Engineer: The site on this MarR-family transcriptional regulator mixes greasy helix surfaces with many acidic side chains. How does an antibody Fv cover the first while satisfying the second?

Target: MDLFDQQKDIFGKVFLLANKLQIIGDAHLKEHDITIKQWFLITVISHFDDSPMITEVASMMGSSRQNVKQLANKLQDRGFVTIEKDRQDSRILRLKLTTKNEVFWSETAEKDRDFILTLFKGLSIDEITHMYSGINKVLEQIDYIEKN

Starting Fv: VH: QVQLLESGGKLVKPGGSLRLSCAASGFTFINKKLIWIRQAPGKGLEWISYIEGVKVSLIYADSLMGRFTISRDNAKNSLYLQMNSLRTEDTAVYYCARGPDLGFLPGLTNSNKSHWGQGTLVTVSS VL: DIVMTQSPLSLPVTPGEPASISCRSSQSVLDKYGTNYLEWYLQKPGQSPQLLIYLASNRESGVPDRFSGSGSGTDFTLKISRVEAEDAGVYYCMQTLKEPYTFGGGTKVEIK

Computed backbone of the complex, before any changes:
Amino acid sequence: MDLFDQQKDIFGKVFLLANKLQIIGDAHLKEHDITIKQWFLITVISHFDDSPMITEVASMMGSSRQNVKQLANKLQDRGFVTIEKDRQDSRILRLKLTTKNEVFWSETAEKDRDFILTLFKGLSIDEITHMYSGINKVLEQIDYIEKN
Amino acid sequence: QVQLLESGGKLVKPGGSLRLSCAASGFTFINKKLIWIRQAPGKGLEWISYIEGVKVSLIYADSLMGRFTISRDNAKNSLYLQMNSLRTEDTAVYYCARGPDLGFLPGLTNSNKSHWGQGTLVTVSS
Amino acid sequence: DIVMTQSPLSLPVTPGEPASISCRSSQSVLDKYGTNYLEWYLQKPGQSPQLLIYLASNRESGVPDRFSGSGSGTDFTLKISRVEAEDAGVYYCMQTLKEPYTFGGGTKVEIK
């Protein structure tokens, strides 16, 4: 298979990977009634120092503001997140994590780490390193395309 | 802007008690590692304890065991160190710190930065 | 307790020259997932300590790229490729694998 055929095959398989990861991620989290997309949202929020705006979270997740709000509403119903208006501009919505997340993460931390180790078990250190570098470079190129 | 400000350090006689406070601003405590560290005059750094979510480290140093207690108040965004039965060797500058963020998806955010307060001096002398 | 031993205790350096600080632990600080729980701190004169390196080799945000950490298990090194005057102070390593977490004794870097 030549290089261009490999590039086309990788392109298609990224979509396949995303779909399959959602299936097994949802199964991994089923006992906590959290989907992998909801888990991704609370994980992204946790990396901000203070309560991020929905627009900031959407940009970080590569998702629409509308989709982030829908995920946040479901998490608010389950007590993981509060959606609050900004104190200085009531048109801005901010997302806050609740202390329920601290219990959730303490219960899932080890099995989430084991899940990642299992997922990459068949790859050598070099394969992981090159995959990491390649994904980051493609993401940088996508950012360039979006701005031009 | 992330800030940590320790307070409560003062001169105390041996056997006394003292509560140190650390006021935080610019961040919330959820999923943050919050730490007490001390430094005796002219000496190196000594770790005391931490809180991270529901995890609270035990205070394992024999000289500190049973005498010091770490706590936090999320509503006040404050970390505390209760010190009882103080000894002259507890004389030190006490620092409050936020540890580095070792989150699960490190490449998606750039909020890894730790931060230290300025310290508060506790002097234990008769 | 895991004992952290730093060498040298004092390191005079001419500006522009490299510096290297060693840290050895009495037990491995590598966990079952392949993570080394080793941090490097700098305390400049009259200041609070600041984190330079976490997880043995990751540079903290805002730390110049002349600082690099390396090593695994029990032997770790902090390197400064070209020392500047602002790098003077006391450097500490610290392990965070097993409680109680412990610091090394410190290495005083002096310019000149």
């Amino acid at each position: 298979m030549d290089l261009f055929d490999q590039q086309k095959d990788i392109f298609g398989k990224v979509f396949l990977l995303a779909n399959k990861l959602q299936i097994i991620g949802d199964a991994h989290l089923k006992e906590h009634d959290i989907t992998i997309k909801q888990w991704f949202l609370i994980t992204v929020i946790s990396h901000f120092d203070d309560s991020p705006m929905i627009t900031e979270v959407a940009s970080m997740m590569g998702s629409s503001r509308q989709n982030v709000k829908q995920l946040a509403n479901k998490l608010q119903d389950r007590g993981f997140v509060t959606i609050e208006k900004d104190r200085q501009d009531s048109r801005i919505l901010r997302l806050k994590l609740t202390t329920k997340n601290e219990v959730f993460w303490s219960e899932t931390a080890e099995k989430d780490r084991d899940f990642i180790l299992t997922l990459f078990k068949g790859l050598s250190i070099d394969e992981i390193t090159h995959m990491y570098s390649g994904i980051n470079k493609v993401l940088e190129q996508i950012d360039y395309i979006e701005k031009n | 802007q992330v800030q940590l400000l320790e307070s409560g350090g003062k001169l105390v006689k041996p056997g006394g008690s003292l509560r140190l406070s650390c006021a935080a601003s610019g961040f919330t405590f959820i999923n943050k590692k919050l730490i007490w560290i001390r430094q005796a005059p002219g000496k190196g750094l000594e770790w005391i304890s931490y809180i991270e979510g529901v995890k609270v480290s035990l205070i394992y140093a024999d000289s500190l065991m049973g005498r010091f207690t770490i706590s936090r108040d999320n509503a006040k965004n404050s970390l505390y160190l209760q010190m009882n039965s103080l000894r002259t060797e507890d004389t030190a500058v006490y620092y409050c710190a936020r540890g580095p963020d070792l989150g699960f998806l490190p490449g998606l955010t750039n909020s890894n930065k730790s931060h230290w307060g300025q310290g508060t001096l506790v002097t234990v002398s008769s | 307790d895991i004992v952290m031993t730093q060498s040298p205790l004092s390191l005079p350096v001419t500006p522009g020259e490299p510096a290297s600080i060693s840290c050895r632990s009495s037990q491995s600080v590598l966990d079952k997932y392949g993570t080394n729980y080793l941090e490097w701190y700098l305390q400049k004169p009259g200041q609070s300590p600041q984190l330079l390196i976490y997880l043995a080799s990751n540079r903290e945000s805002g730390v110049p790229d002349r600082f690099s950490g390396s090593g695994s298990g029990t032997d770790f090194t902090l390197k400064i490729s070209r020392v500047e005057a602002e790098d003077a102070g006391v450097y500490y390593c610290m392990q965070t694998l097993k409680e109680p977490y412990t610091f090394g004794g410190g290495t005083k870097v002096e310019i000149k």

Analyst: Every structure and outcome here comes from computation, not measurement. Numbering runs sequentially along each chain. Binder residues are marked VH or VL, and each trial builds on the working design, the best so far.

Engineer: Does VH p.Asp101Asn, in CDR-H3, favour or disfavour binding?

Analyst: It is predicted to favour binding and enters the working design. The aspartate hydrogen-bonds to target His47, whereas the asparagine bonds to the backbone of target Ser46. Shedding a negative charge may suit this acidic site.

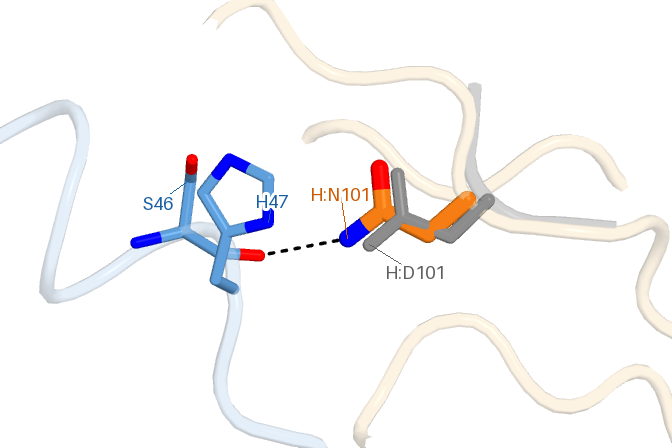
VH p.Asp101Asn beside target Ser46 and His47, with the old side chain gray, the new one orange and target residues blue. Here and below, any dashes link polar atoms that lie close in one sampled model; the description keeps to bonds found in a majority of the models.

Engineer: What affinity change is expected for VH p.Gly53Pro, in CDR-H2?

Analyst: A large predicted decrease. The glycine only grazes target Glu102, and the proline variant yields no reliable pose. Proline may restrict a backbone that needs glycine's freedom, though that is uncertain.

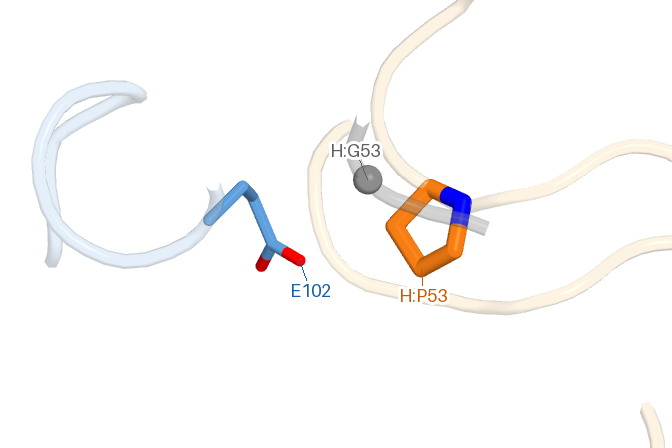
VH p.Gly53Pro near target Glu102.

Engineer: Is VH p.Gly53Leu an improvement or a regression?

Analyst: A large predicted regression. Leucine packs against target Glu102, and VH Phe104 gains a backbone hydrogen bond to target His47. But VH Val54, Phe104 and Leu105 lose packing on target Val103, Arg113 and Trp39, respectively. Both substitutions suggest little tolerance for anything beyond glycine.

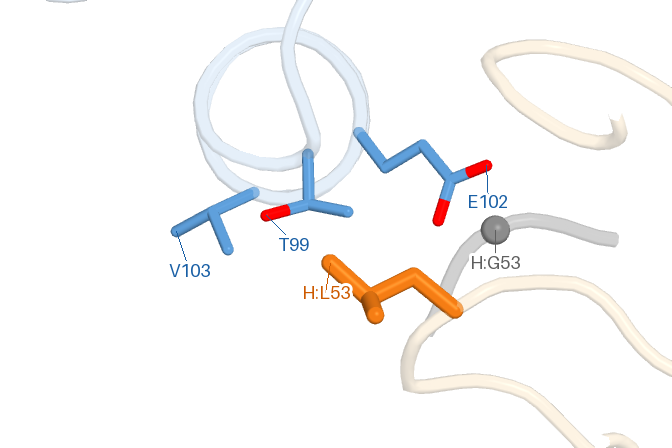
VH p.Gly53Leu with target Thr99, Glu102 and Val103.

Engineer: Does VH p.Asn101Phe help or hinder binding?

Analyst: Neither, by prediction, so asparagine stays. The ring trades the hydrogen bond for packing on target Ser46 and His47, while VH Phe104 and Asn112 gain hydrogen bonds nearby. That fits the idea that losing the charge matters more than keeping an amide.

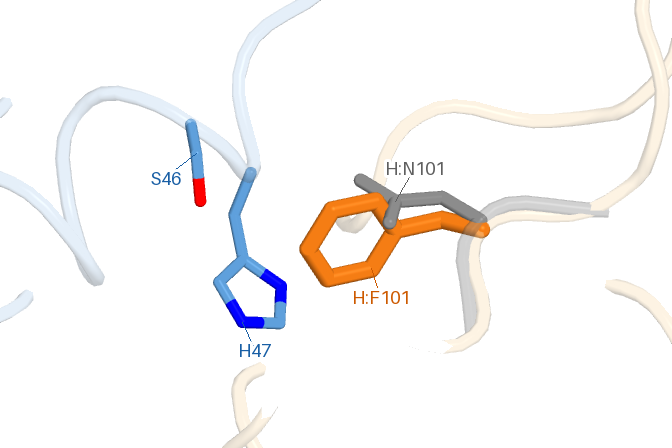
VH p.Asn101Phe with target Ser46 and His47.

Engineer: How should affinity change with VH p.Ile30Tyr, in CDR-H1?

Analyst: It is predicted to fall sharply. Isoleucine rests on target Leu97, Thr99 and Glu102. Tyrosine keeps that packing and adds hydrogen bonds to the backbone of target Leu97 and Thr98. However, VH Asn31 loses target Glu102 and Trp105, and VH Val54 loses target Val103. The ring seems to displace its neighbours.

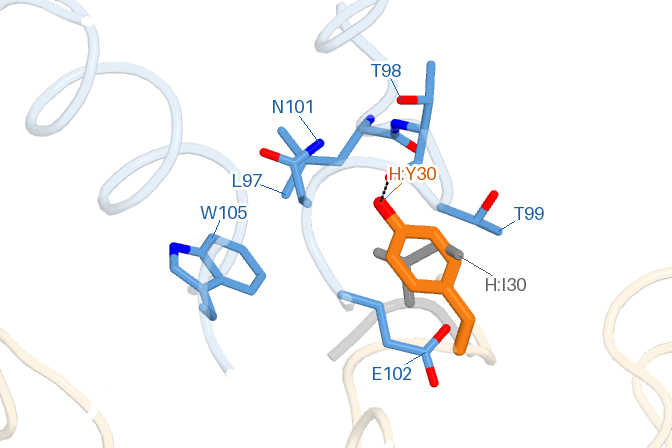
VH p.Ile30Tyr among target Leu97, Thr98, Thr99, Glu102 and Trp105.

Engineer: Is VH p.Ile30Asn a step forward or back?

Analyst: A long step back in predicted binding. Asparagine hydrogen-bonds to target Glu102 but gives up target Leu97 and Thr99, and VH Asn31 loses the same contacts again. Bulk alone cannot explain both results; isoleucine's compact, nonpolar shape probably seats this loop.

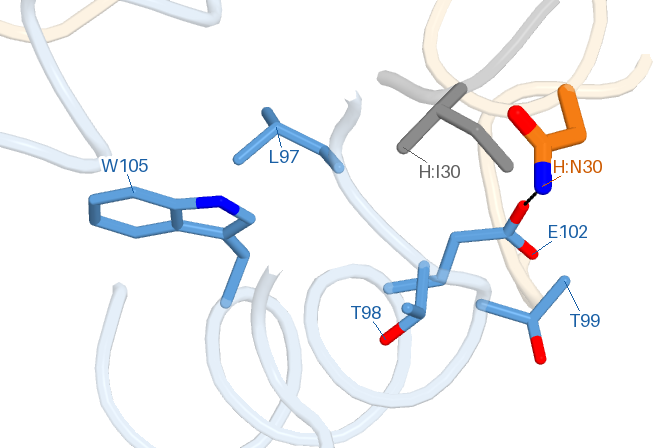
VH p.Ile30Asn among target Leu97, Thr99, Glu102 and Trp105.

Engineer: Does VH p.Phe29Leu, also in CDR-H1, favour binding?

Analyst: It does in the prediction, and is carried forward. Either residue merely brushes target Glu102. VL Thr35 gains a hydrogen bond to target Arg113, but the local contacts do not explain the benefit.

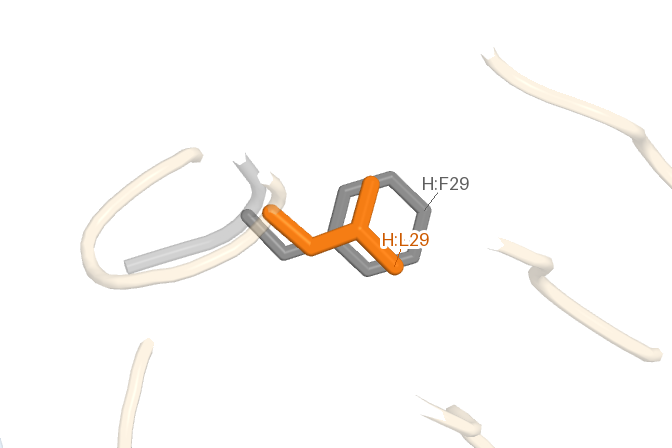
VH p.Phe29Leu, with no target residue close enough to be drawn.

Engineer: What is expected of affinity when VH p.Thr28Phe accompanies VH p.Leu108Ser?

Analyst: A large predicted decrease. In CDR-H1, phenylalanine keeps the backbone hydrogen bond to target Asp49 and extends packing from target Asp50 to Ser51 and Lys96. In CDR-H3, serine abandons leucine's contact with target Met60. Losing that greasy contact could be costly, but the mutations cannot be judged separately.

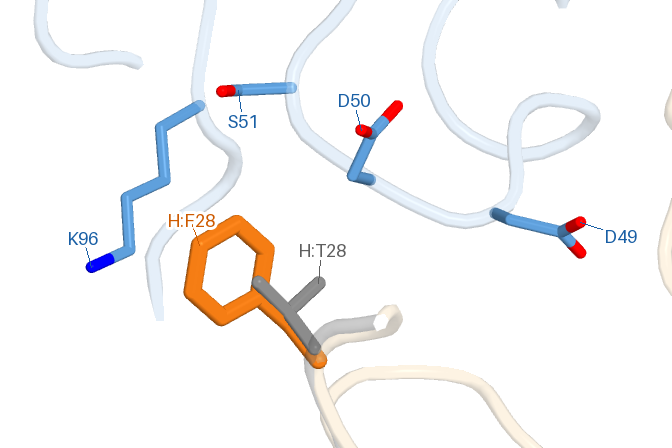
VH p.Thr28Phe with target Asp49, Asp50, Ser51 and Lys96.

Engineer: Is VH p.Asn101His with VL p.Asp31Pro an improvement or a regression?

Analyst: A predicted regression. In the working design, VH Asn101 now hydrogen-bonds to target His47; histidine keeps that bond and adds packing. The proline, in CDR-L1, removes a salt bridge to target Arg113, and VL Tyr33 loses target Asp114. I suspect the proline, though neither mutation is isolated.

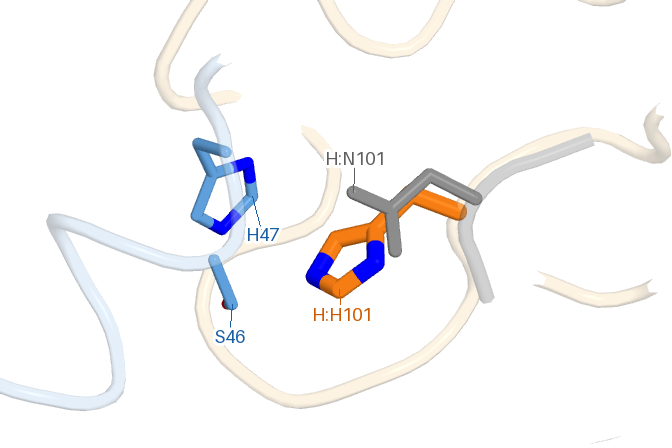
VH p.Asn101His with target Ser46 and His47.

Engineer: Do VH p.Asn31Gln and p.Arg98His together favour or disfavour binding?

Analyst: They are predicted to disfavour it strongly. Glutamine preserves the backbone hydrogen bond to target Glu102 and the packing on target Trp105. Histidine, shorter than arginine and mostly neutral, loses the CDR-H3 salt bridge to target Asp49. That is a plausible cause, but packing also slips elsewhere and either mutation could contribute.

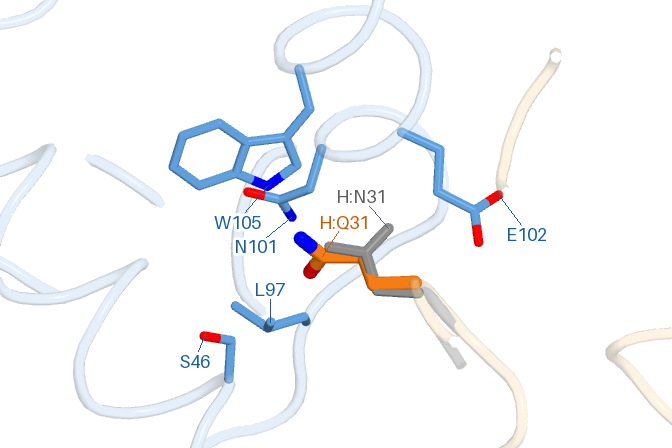
VH p.Asn31Gln with target Ser46, Leu97, Asn101, Glu102 and Trp105.

Engineer: What is the expected affinity change for VL p.Tyr33Glu, in CDR-L1?

Analyst: A predicted decrease. Tyrosine lies against target Arg113, Asp114 and Leu117, hydrogen-bonding to Asp114 and the Glu110 backbone. Glutamate retains only the packing on Arg113 and Leu117, while VL Thr35 and Tyr37 lose their bonds to that arginine. The nearby target acids probably repel another carboxylate.

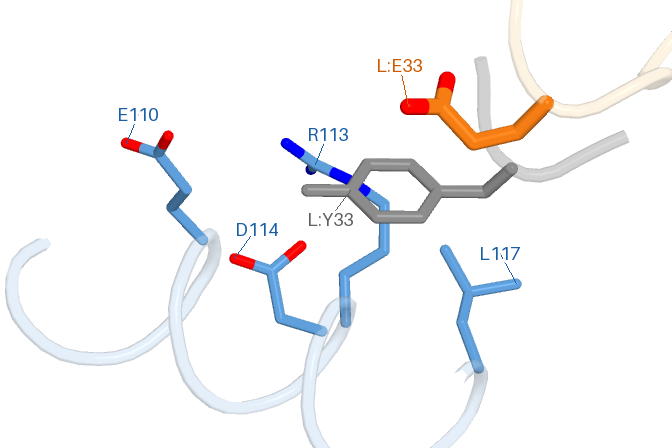
VL p.Tyr33Glu with target Glu110, Arg113, Asp114 and Leu117.

Engineer: Does VH p.Thr28His with VH p.Gly103Glu improve on the working design?

Analyst: No, it is a predicted regression. Histidine keeps the backbone bond to target Asp49 and adds hydrogen bonds to target Asp50 and Ser51. The CDR-H3 glycine skims target His47, while glutamate finds no lasting partner. Added charge or lost flexibility might hurt, but both trials enlarging VH Thr28 also lose ground, so the cause stays open.

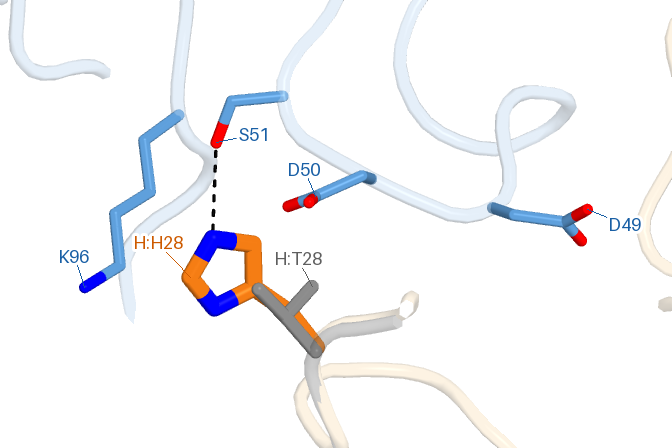
VH p.Thr28His with target Asp49, Asp50, Ser51 and Lys96.

Engineer: Does VH p.Gly26Tyr, in CDR-H1, favour or disfavour binding?

Analyst: It is predicted to do neither, so glycine stays. Both residues hardly reach target Asp49 and Asp50, suggesting a tolerant edge. The bond from VL Thr35 to target Arg113 disappears without evident cost.

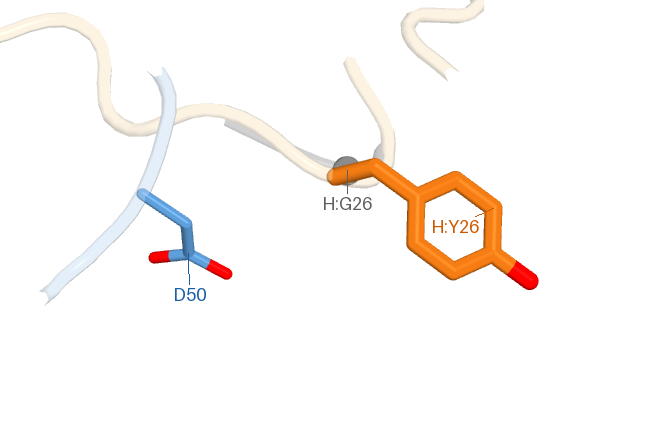
VH p.Gly26Tyr near target Asp50.

Engineer: What affinity change is expected from VH p.Glu52Gln with VH p.Pro106Arg?

Analyst: A predicted increase, and both are kept. Neither CDR-H2 residue makes steady target contact. In CDR-H3, proline makes none either, and arginine just brushes target His47. The VL Thr35 bond to target Arg113 is lost. These contacts do not explain the gain. Both mutations make the binder more positive, which may suit the acidic surface, but neither can take sole credit.

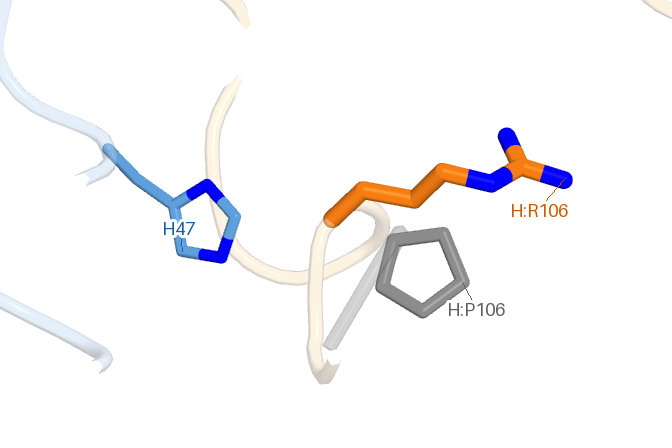
VH p.Pro106Arg near target His47.

Engineer: Which design comes out best overall?

Analyst: The one carrying VH p.Phe29Leu, p.Glu52Gln, p.Asp101Asn and p.Pro106Arg. Its predicted binding is far better than the starting design's, with a confidently modelled interface.

Final Fv: VH: QVQLLESGGKLVKPGGSLRLSCAASGFTLINKKLIWIRQAPGKGLEWISYIQGVKVSLIYADSLMGRFTISRDNAKNSLYLQMNSLRTEDTAVYYCARGPNLGFLRGLTNSNKSHWGQGTLVTVSS VL: DIVMTQSPLSLPVTPGEPASISCRSSQSVLDKYGTNYLEWYLQKPGQSPQLLIYLASNRESGVPDRFSGSGSGTDFTLKISRVEAEDAGVYYCMQTLKEPYTFGGGTKVEIK

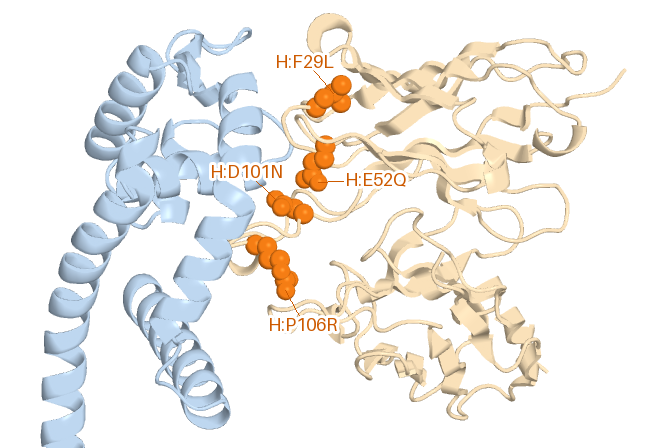
The final complex, with the target pale blue, the binder pale orange and side chains that differ from the start as orange spheres.

Engineer: So what does this target want from a binder?

Analyst: The predictions favour keeping basic partners for its acids: VH Arg98 for target Asp49, VH Arg72 for Glu102 and VL Lys32 for Glu110. Nonpolar VH Phe104, Leu105 and Leu108 cover target Trp39, Phe40, Ile116 and Met60, although these positions and salt bridges are not tested individually.

They also favour compact, hydrophobic VH Ile30 beside Asn31, glycine at VH 53, leucine at VH 29, an uncharged residue at VH 101, and VL Tyr33 with its ring and hydroxyl against target Asp114. They argue against adding acids near the target's own, removing salt bridges, or gaining local contacts at the expense of neighbouring ones.